# Redesigning a minibinder against a Dermatophilaceae universal stress protein

The binder covers a patch of this Dermatophilaceae universal stress protein where a helix lies beside an exposed β-strand edge, with a short loop joining the two. Hydrophobic side chains line the seam between helix and strand, and charged ones ring it.

Target sequence: MTTTHRPHPAAKRPAVGDVVAGLVGDDTTSSVTRAAVREAMARGARVRFLQVLRDGMTPEERAACDEATFTAALRALREAPRLPVTFEVVDGEPAPTFVRRSEGASVLVVAQDQPAEDDGVARYCLSHAPCDVLTVHPESKAPARI

Starting binder, 88 residues: MTPREAKRLLERELRRLGKLSPRIEELIDRMEEEAGDGEFIFIAMMLIMRLEDDPEVRNADPEEIEEAIREADDQFEFRDERPGARRR

In silico complex, binder last:
Amino acid sequence: MTTTHRPHPAAKRPAVGDVVAGLVGDDTTSSVTRAAVREAMARGARVRFLQVLRDGMTPEERAACDEATFTAALRALREAPRLPVTFEVVDGEPAPTFVRRSEGASVLVVAQDQPAEDDGVARYCLSHAPCDVLTVHPESKAPARI
Amino acid sequence: MTPREAKRLLERELRRLGKLSPRIEELIDRMEEEAGDGEFIFIAMMLIMRLEDDPEVRNADPEEIEEAIREADDQFEFRDERPGARRR
Repeated sequence: MTTTHRPHPAAKRPAVGDVVAGLVGDDTTSSVTRAAVREAMARGARVRFLQVLRDGMTPEERAACDEATFTAALRALREAPRLPVTFEVVDGEPAPTFVRRSEGASVLVVAQDQPAEDDGVARYCLSHAPCDVLTVHPESKAPARI
Repeated sequence: MTPREAKRLLERELRRLGKLSPRIEELIDRMEEEAGDGEFIFIAMMLIMRLEDDPEVRNADPEEIEEAIREADDQFEFRDERPGARRR
């Protein structure tokens, strides 16, 4: 399901920090949103969906990413229908933005890097984030139905 | 999707279920005017999902539908920091 990498615990505040879901508008969005909602439920935290898209998209492409992200988030929220939610949408480089925006968070949830990627987002976040980082494996093994 | 498209879909679903009334139309119009575009679209999509998936919402009377709309609005906060995005 998910792999948790927890840096040595920093002294966190008495108030529970948000769970930040780092989203890049691709096919990992549903796995990351689902994991972030589950973490927020477990911690009693609010969830922040943070979508960071690189420059160079057309308005139509951005709208499609937004809609796909909203759909994935809504499906994830079925498990926690009253969970407080914030959406943040930002243009920029995903990994540094996730790190900057995770200040004060309980955990930053991001998709696991592909094995062949050299400088992946998850690796960057594990090295630089000021909070725990949860990396999320996509569920890839559906049973053969036929 | 635009806010107007989202409103149309929400009102279509409410009409299909026999839940659309002038009071509910007015509430939705007010939300559309007061919310940013992304916020309204997300709230509308959430309400459509609840009408389809949640029997308590789907079977609610008009006053309960109004409350469900207000609860959805209270649950959600949206920040769009992209250039040219609609802002409050």

All structures here are computed, and the effect of each sequence change is inferred from the predicted interface, with nothing measured.

In the starting complex, the binder's third helix lays I41, F42, M45, M46 and M49 over target F70 and L74. Binder residues 77 to 81 run alongside the target strand, making backbone hydrogen bonds to its V85, F87 and V89. Each step modifies the baseline, meaning the best design so far, which at first is the starting binder.

Step 1. The replacements E77→A and D80→E, both in the binder's strand, are together predicted to diminish binding. In the baseline, E77 pairs through its backbone with target V85 and F87 and rests against T86, while D80 touches target V89. The variant cannot be placed reliably on the target, so there are no new contacts to compare, and neither replacement can be blamed alone.

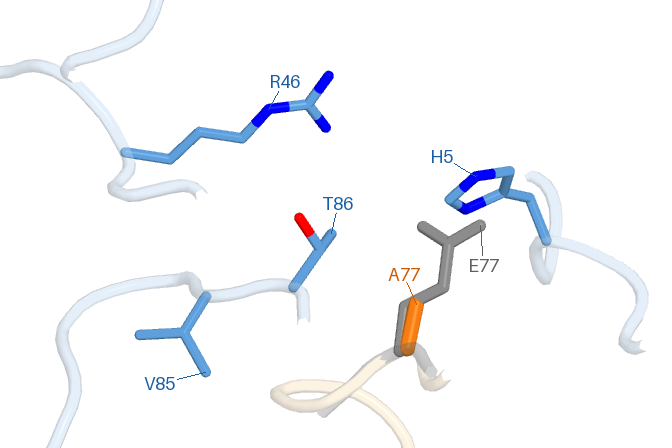
Binder E77→A, with the old side chain in gray, the new one in orange, and target H5, R46, V85 and T86 in blue. These views use one predicted model apiece and draw its polar contacts as dashes; only those that persist from model to model count as bonds in the text.

Step 2. With R50→E in the third helix and F78→H in the strand, the binder is predicted to bind much more weakly. R50 normally hydrogen-bonds to the backbone of target P81, and F78 sits among target F70, F87 and V89. Glutamate cannot donate that hydrogen bond, and histidine is a more polar occupant for a hydrophobic seam. Either could be costly, but no dependable binding mode emerges, and the two effects cannot be separated.

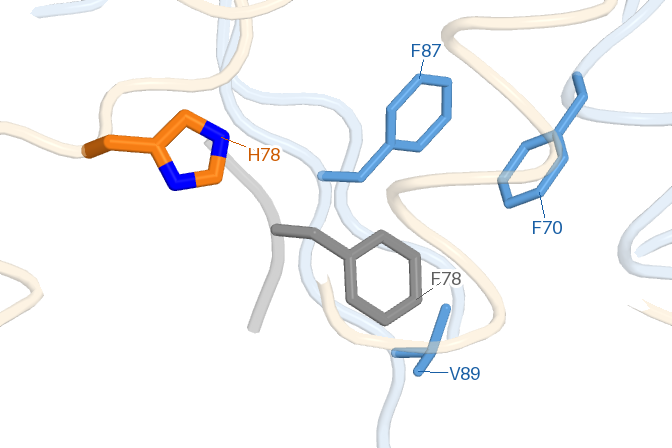
Binder F78→H, with the variant superposed on the earlier design's pose, beside target F70, F87 and V89.

Step 3. For R82→E, in the loop after the binder's strand, the predicted effect is negative. The arginine forms a salt bridge with target D66 and lies along V89, V90 and D91, whereas the glutamate pairs with target R101. The binder shifts, M45 leaves target F70, and Q75 loses its hydrogen bonds to the target backbone at P81 and L83. The new salt bridge apparently does not repay those losses.

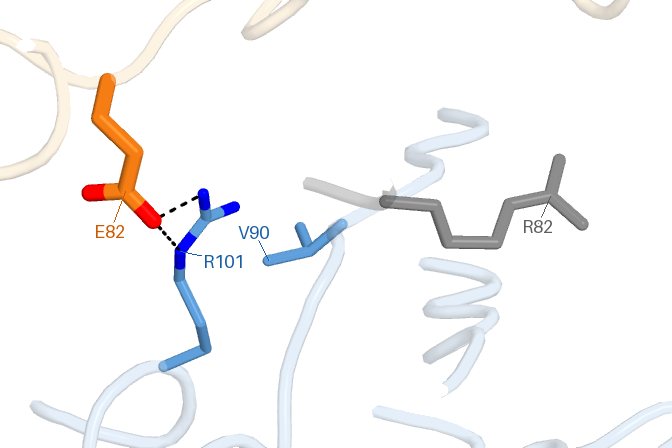
Binder R82→E near target V90 and R101, with the old binder superposed on the new pose.

Step 4. The conservative strand replacement E77→Q is predicted to diminish binding. The glutamine only grazes target F87 and E88, without the glutamate's backbone pairing to V85 and F87 or its contact with T86. Glutamine has the same backbone atoms to offer, so the side chain, perhaps through its charge, seems to influence how the strand settles.

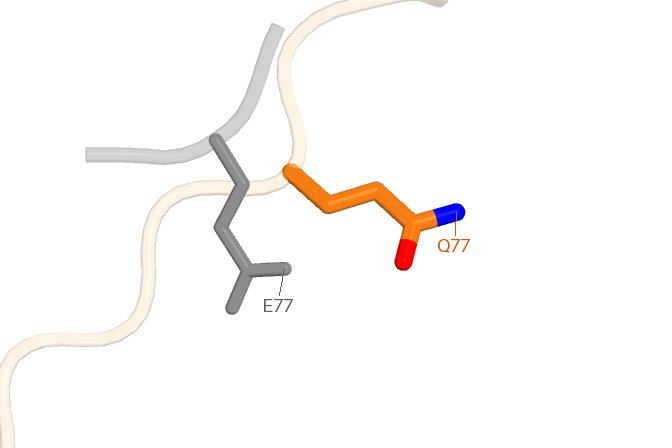
Binder E77→Q, with the old binder superposed on the new pose.

Step 5. A binder carrying R82→I is predicted to bind more weakly. Isoleucine cannot form the salt bridge to target D66, and it makes only a glancing contact with D91. The binder again shifts, separating M45 from target F70, Q75 from target P81 and F76 from target V85. A short hydrophobic side chain seems a poor substitute for arginine's reach and charge.

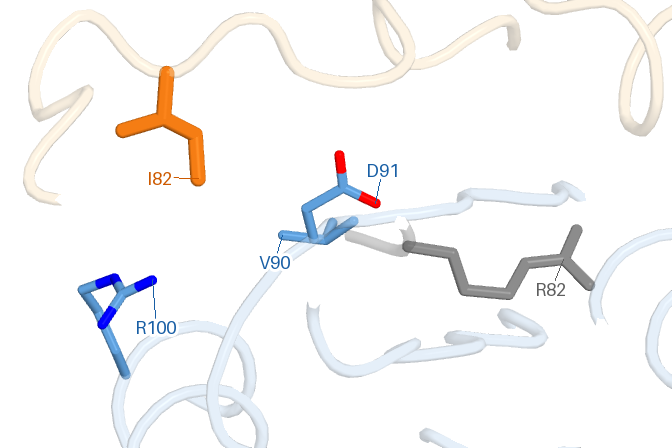
Binder R82→I near target V90, D91 and R100, with the old binder overlaid on the new pose.

Step 6. M45→R, in the third helix, is predicted to boost binding. The methionine lies against target F70, T71 and L74. The arginine keeps the L74 contact while forming a salt bridge with E67 and a hydrogen bond to T71, which suggests that this border position suits an aliphatic stem with a polar tip. Nearby, binder F42 gains target A73 and M46 gains target L77, while I41 loses target F70 and F78 loses target V89. This variant becomes the baseline.

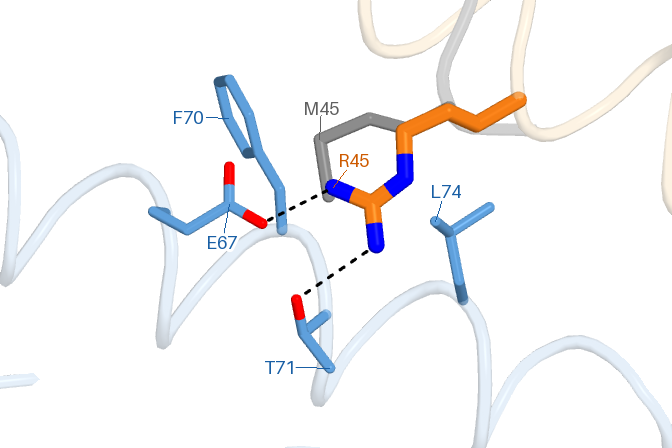
Binder M45→R with target E67, F70, T71 and L74.

Step 7. G38→F, earlier in the same helix, leaves predicted binding essentially unchanged. Glycine hardly reaches target F70, whereas the ring meets D66, F70, F87 and V89, and binder I41 regains F70. However, binder F78 loses its own contact with F70, and R45 loses its hydrogen bond to target T71. The new packing may simply come at the expense of the old, and the baseline keeps its glycine.

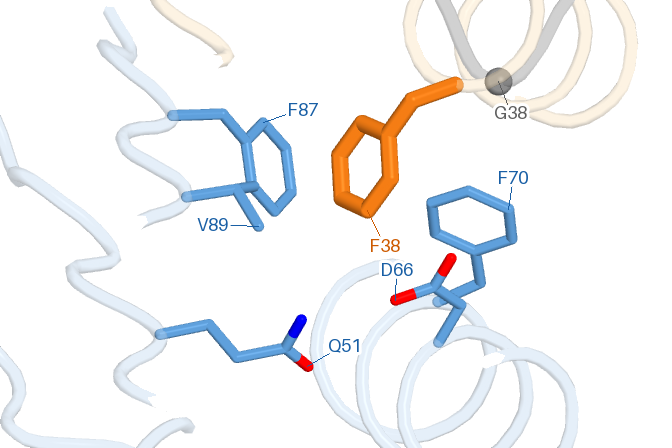
Binder G38→F among target Q51, D66, F70, F87 and V89.

Step 8. With D53→F, at the end of the third helix, the design is predicted to bind much more tightly. The aspartate's salt bridge with target R78 gives way to a ring lying against that same arginine. An exposed salt bridge often yields little because water competes for both partners, so covering the arginine may be worth more. Binder M49 also gains target L77 and P81, and I41 returns to target F70, although F42, M46 and Q75 lose contacts with target A73, L77 and P81, respectively. F53 joins R45 in the baseline.

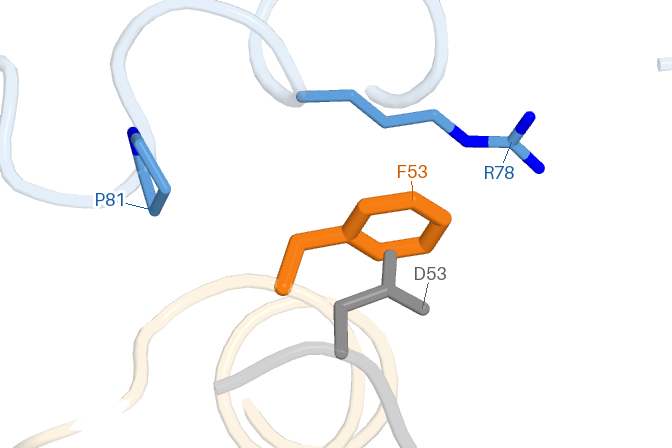
Binder D53→F beside target R78 and P81.

Step 9. The predicted effect of F53→T is negative. Threonine scarcely reaches target R78 and P81, and binder D54 loses its contact with P81. Binder E52 picks up a salt bridge to target R78, but once again an ion pair with this arginine appears to be worth less than the phenyl ring against it.

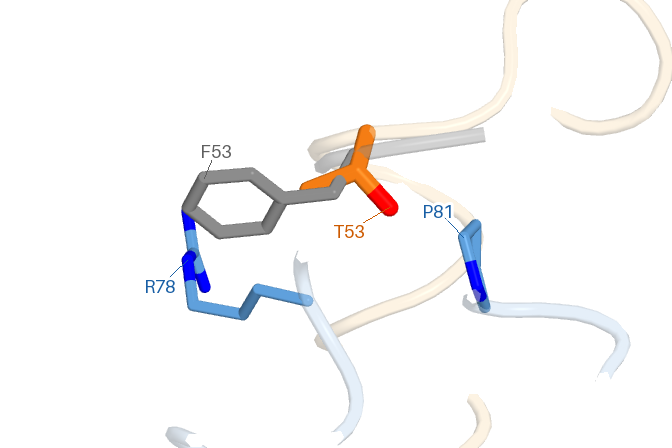
Binder F53→T beside target R78 and P81.

Step 10. F53→W is predicted to diminish binding sharply. Tryptophan still rests on target R78, and the only contact lost is between binder D54 and target P81. The larger ring may fit awkwardly beside the target loop, but the contacts do not explain so large a drop.

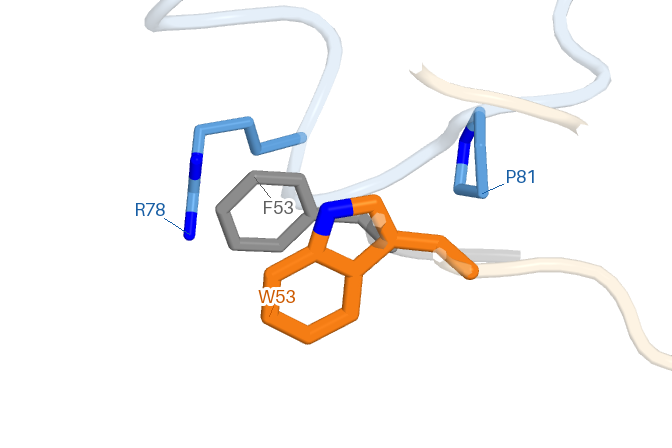
Binder F53→W beside target R78 and P81.

Step 11. The helix replacement R45→Y gives a design predicted to bind far more weakly. Tyrosine keeps contact with target L74 but makes neither the salt bridge to E67 nor the hydrogen bond to T71. Binder F42 and M46 both come off target L74, and M49 comes off target R78. New contacts from M46 to target L77 and V85, and from D80 to target V89, do not compensate. The arginine's polar bonds probably help seat the whole helix.

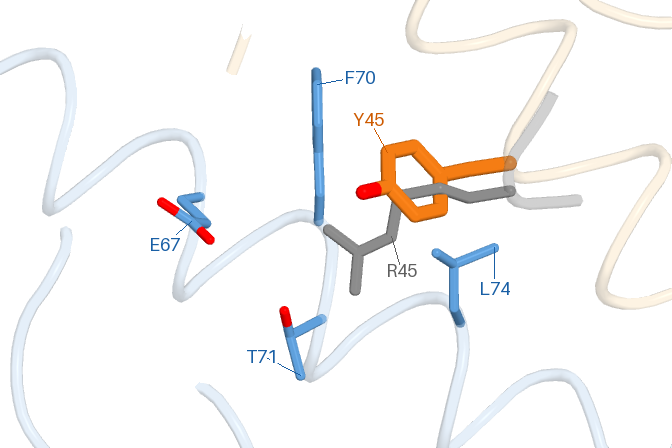
Binder R45→Y with target E67, F70, T71 and L74.

Step 12. For E77→Y, the predicted effect is strongly negative. In the current baseline the glutamate touches target T86 and pairs with the backbone of F87, while the tyrosine finds no consistent partner. The loss spreads along the binder: F76 leaves target V85, F78 leaves target F87, and R79 loses its backbone bond to F87. As with glutamine, replacing this glutamate seems to loosen the strand pairing.

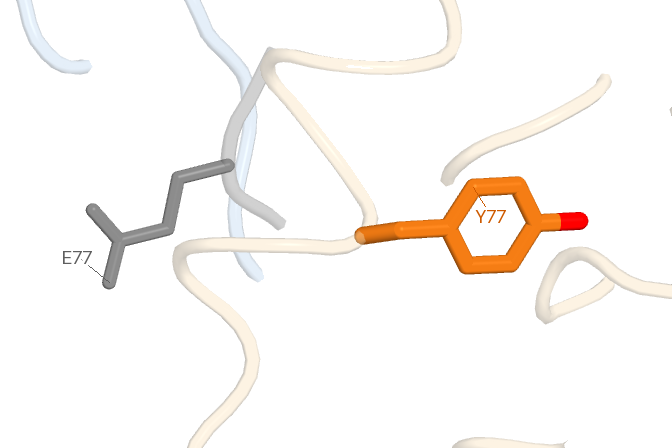
Binder E77→Y, with the old binder overlaid on the new pose.

Step 13. R82→K, which keeps the positive charge in the binder's loop, is predicted to diminish binding greatly. The arginine bridges to target D66 and lies along V89, V90 and D91, despite the nearby positive charge of target R62. The lysine holds no stable contact at all. Charge alone is evidently insufficient, and the flat guanidinium group, with its several hydrogen-bond donors, may be what this site needs.

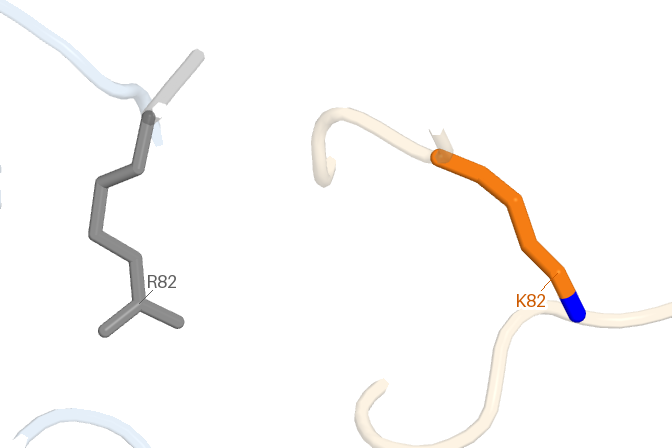
Binder R82→K, with the old binder overlaid on the new pose.

Step 14. Combining R50→G in the third helix with F76→L just before the strand gives a binder predicted to bind much more weakly. In the baseline, R50 touches target P81 and hydrogen-bonds to its backbone, and F76 covers target V85 and T86. Glycine removes the arginine side chain and tends to destabilize helices, while leucine offers less surface than phenylalanine. The variant has no trustworthy placement on the target, so the share of each replacement is unknown.

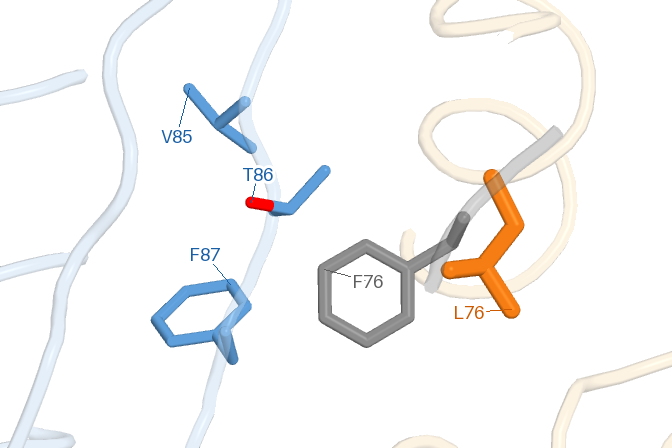
Binder F76→L with target V85, T86 and F87.

Step 15. Together, G38→L in the helix and R79→T in the strand are predicted to boost binding. L38 reaches target D66 and F70 without the losses that accompany phenylalanine there. T79 gives up the arginine's packing and salt bridge with target E88 but keeps both backbone bonds to F87 and V89, and binder E77 gains a salt bridge to target R46. Leucine favors helices and threonine favors strands, so either or both could be responsible. Both enter the baseline.

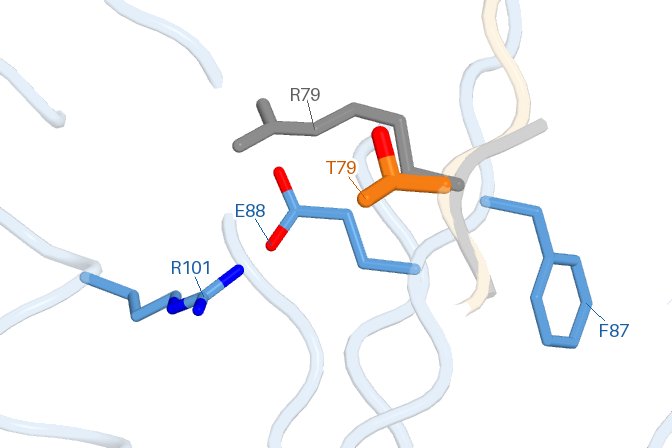
Binder R79→T with target F87, E88 and R101.

Step 16. M49→D, in the third helix, has a negative predicted effect. The methionine spans target L77, R78 and P81, and the aspartate trades all of this for a salt bridge with R78. Binder F53 and D54 lose target P81, and D54 also loses its packing against target R82, although F42, M46 and Q75 recover the contacts they shed in step 8. As at position 53, nonpolar coverage around target R78 appears preferable to an opposite charge.

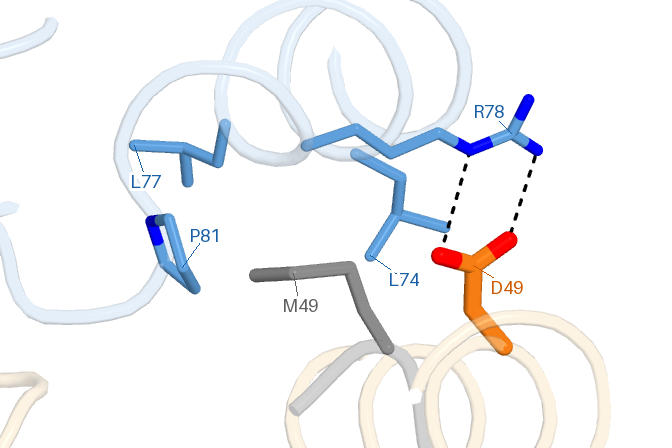
Binder M49→D with target L74, L77, R78 and P81.

The best design is the one from step 15. It carries G38→L, M45→R, D53→F and R79→T, has a confidently modelled interface, and is predicted to bind much more tightly than the starting binder.

Final sequence: MTPREAKRLLERELRRLGKLSPRIEELIDRMEEEAGDLEFIFIARMLIMRLEFDPEVRNADPEEIEEAIREADDQFEFTDERPGARRR

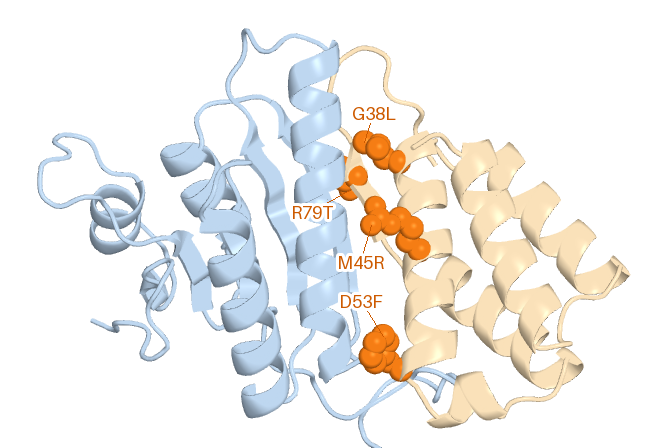
The whole final complex, with the target in pale blue, the binder in pale orange, and side chains that differ from the start as orange spheres.

For this target, the predictions favor a binder that covers the hydrophobic seam with a helix and pairs a strand with the exposed edge. Binder L38, I41, F42, M46, F76 and F78 supply nonpolar surface for target F70, L74, V85, F87 and V89, though most are not tested individually. Along the binder's helix, position 45 does best as an arginine reaching target E67 and T71, while methionine at 49 and phenylalanine at 53 suit the surface around target R78 and P81. The binder's strand should keep its backbone bonds to target F87 and V89, with glutamate at 77, and it accepts threonine at 79, at least alongside L38. In the following loop, binder position 82 prefers an arginine facing target D66 to every alternative tried.

The predictions argue against aspartate at binder position 49 or 53, threonine or tryptophan at 53, and tyrosine at 45 or 77. Binder R50 is prudent to keep, although it is only ever replaced alongside another residue. A new salt bridge or extra packing needs to be weighed against the contacts it displaces, and even replacements as mild as E77→Q and R82→K are predicted to weaken binding.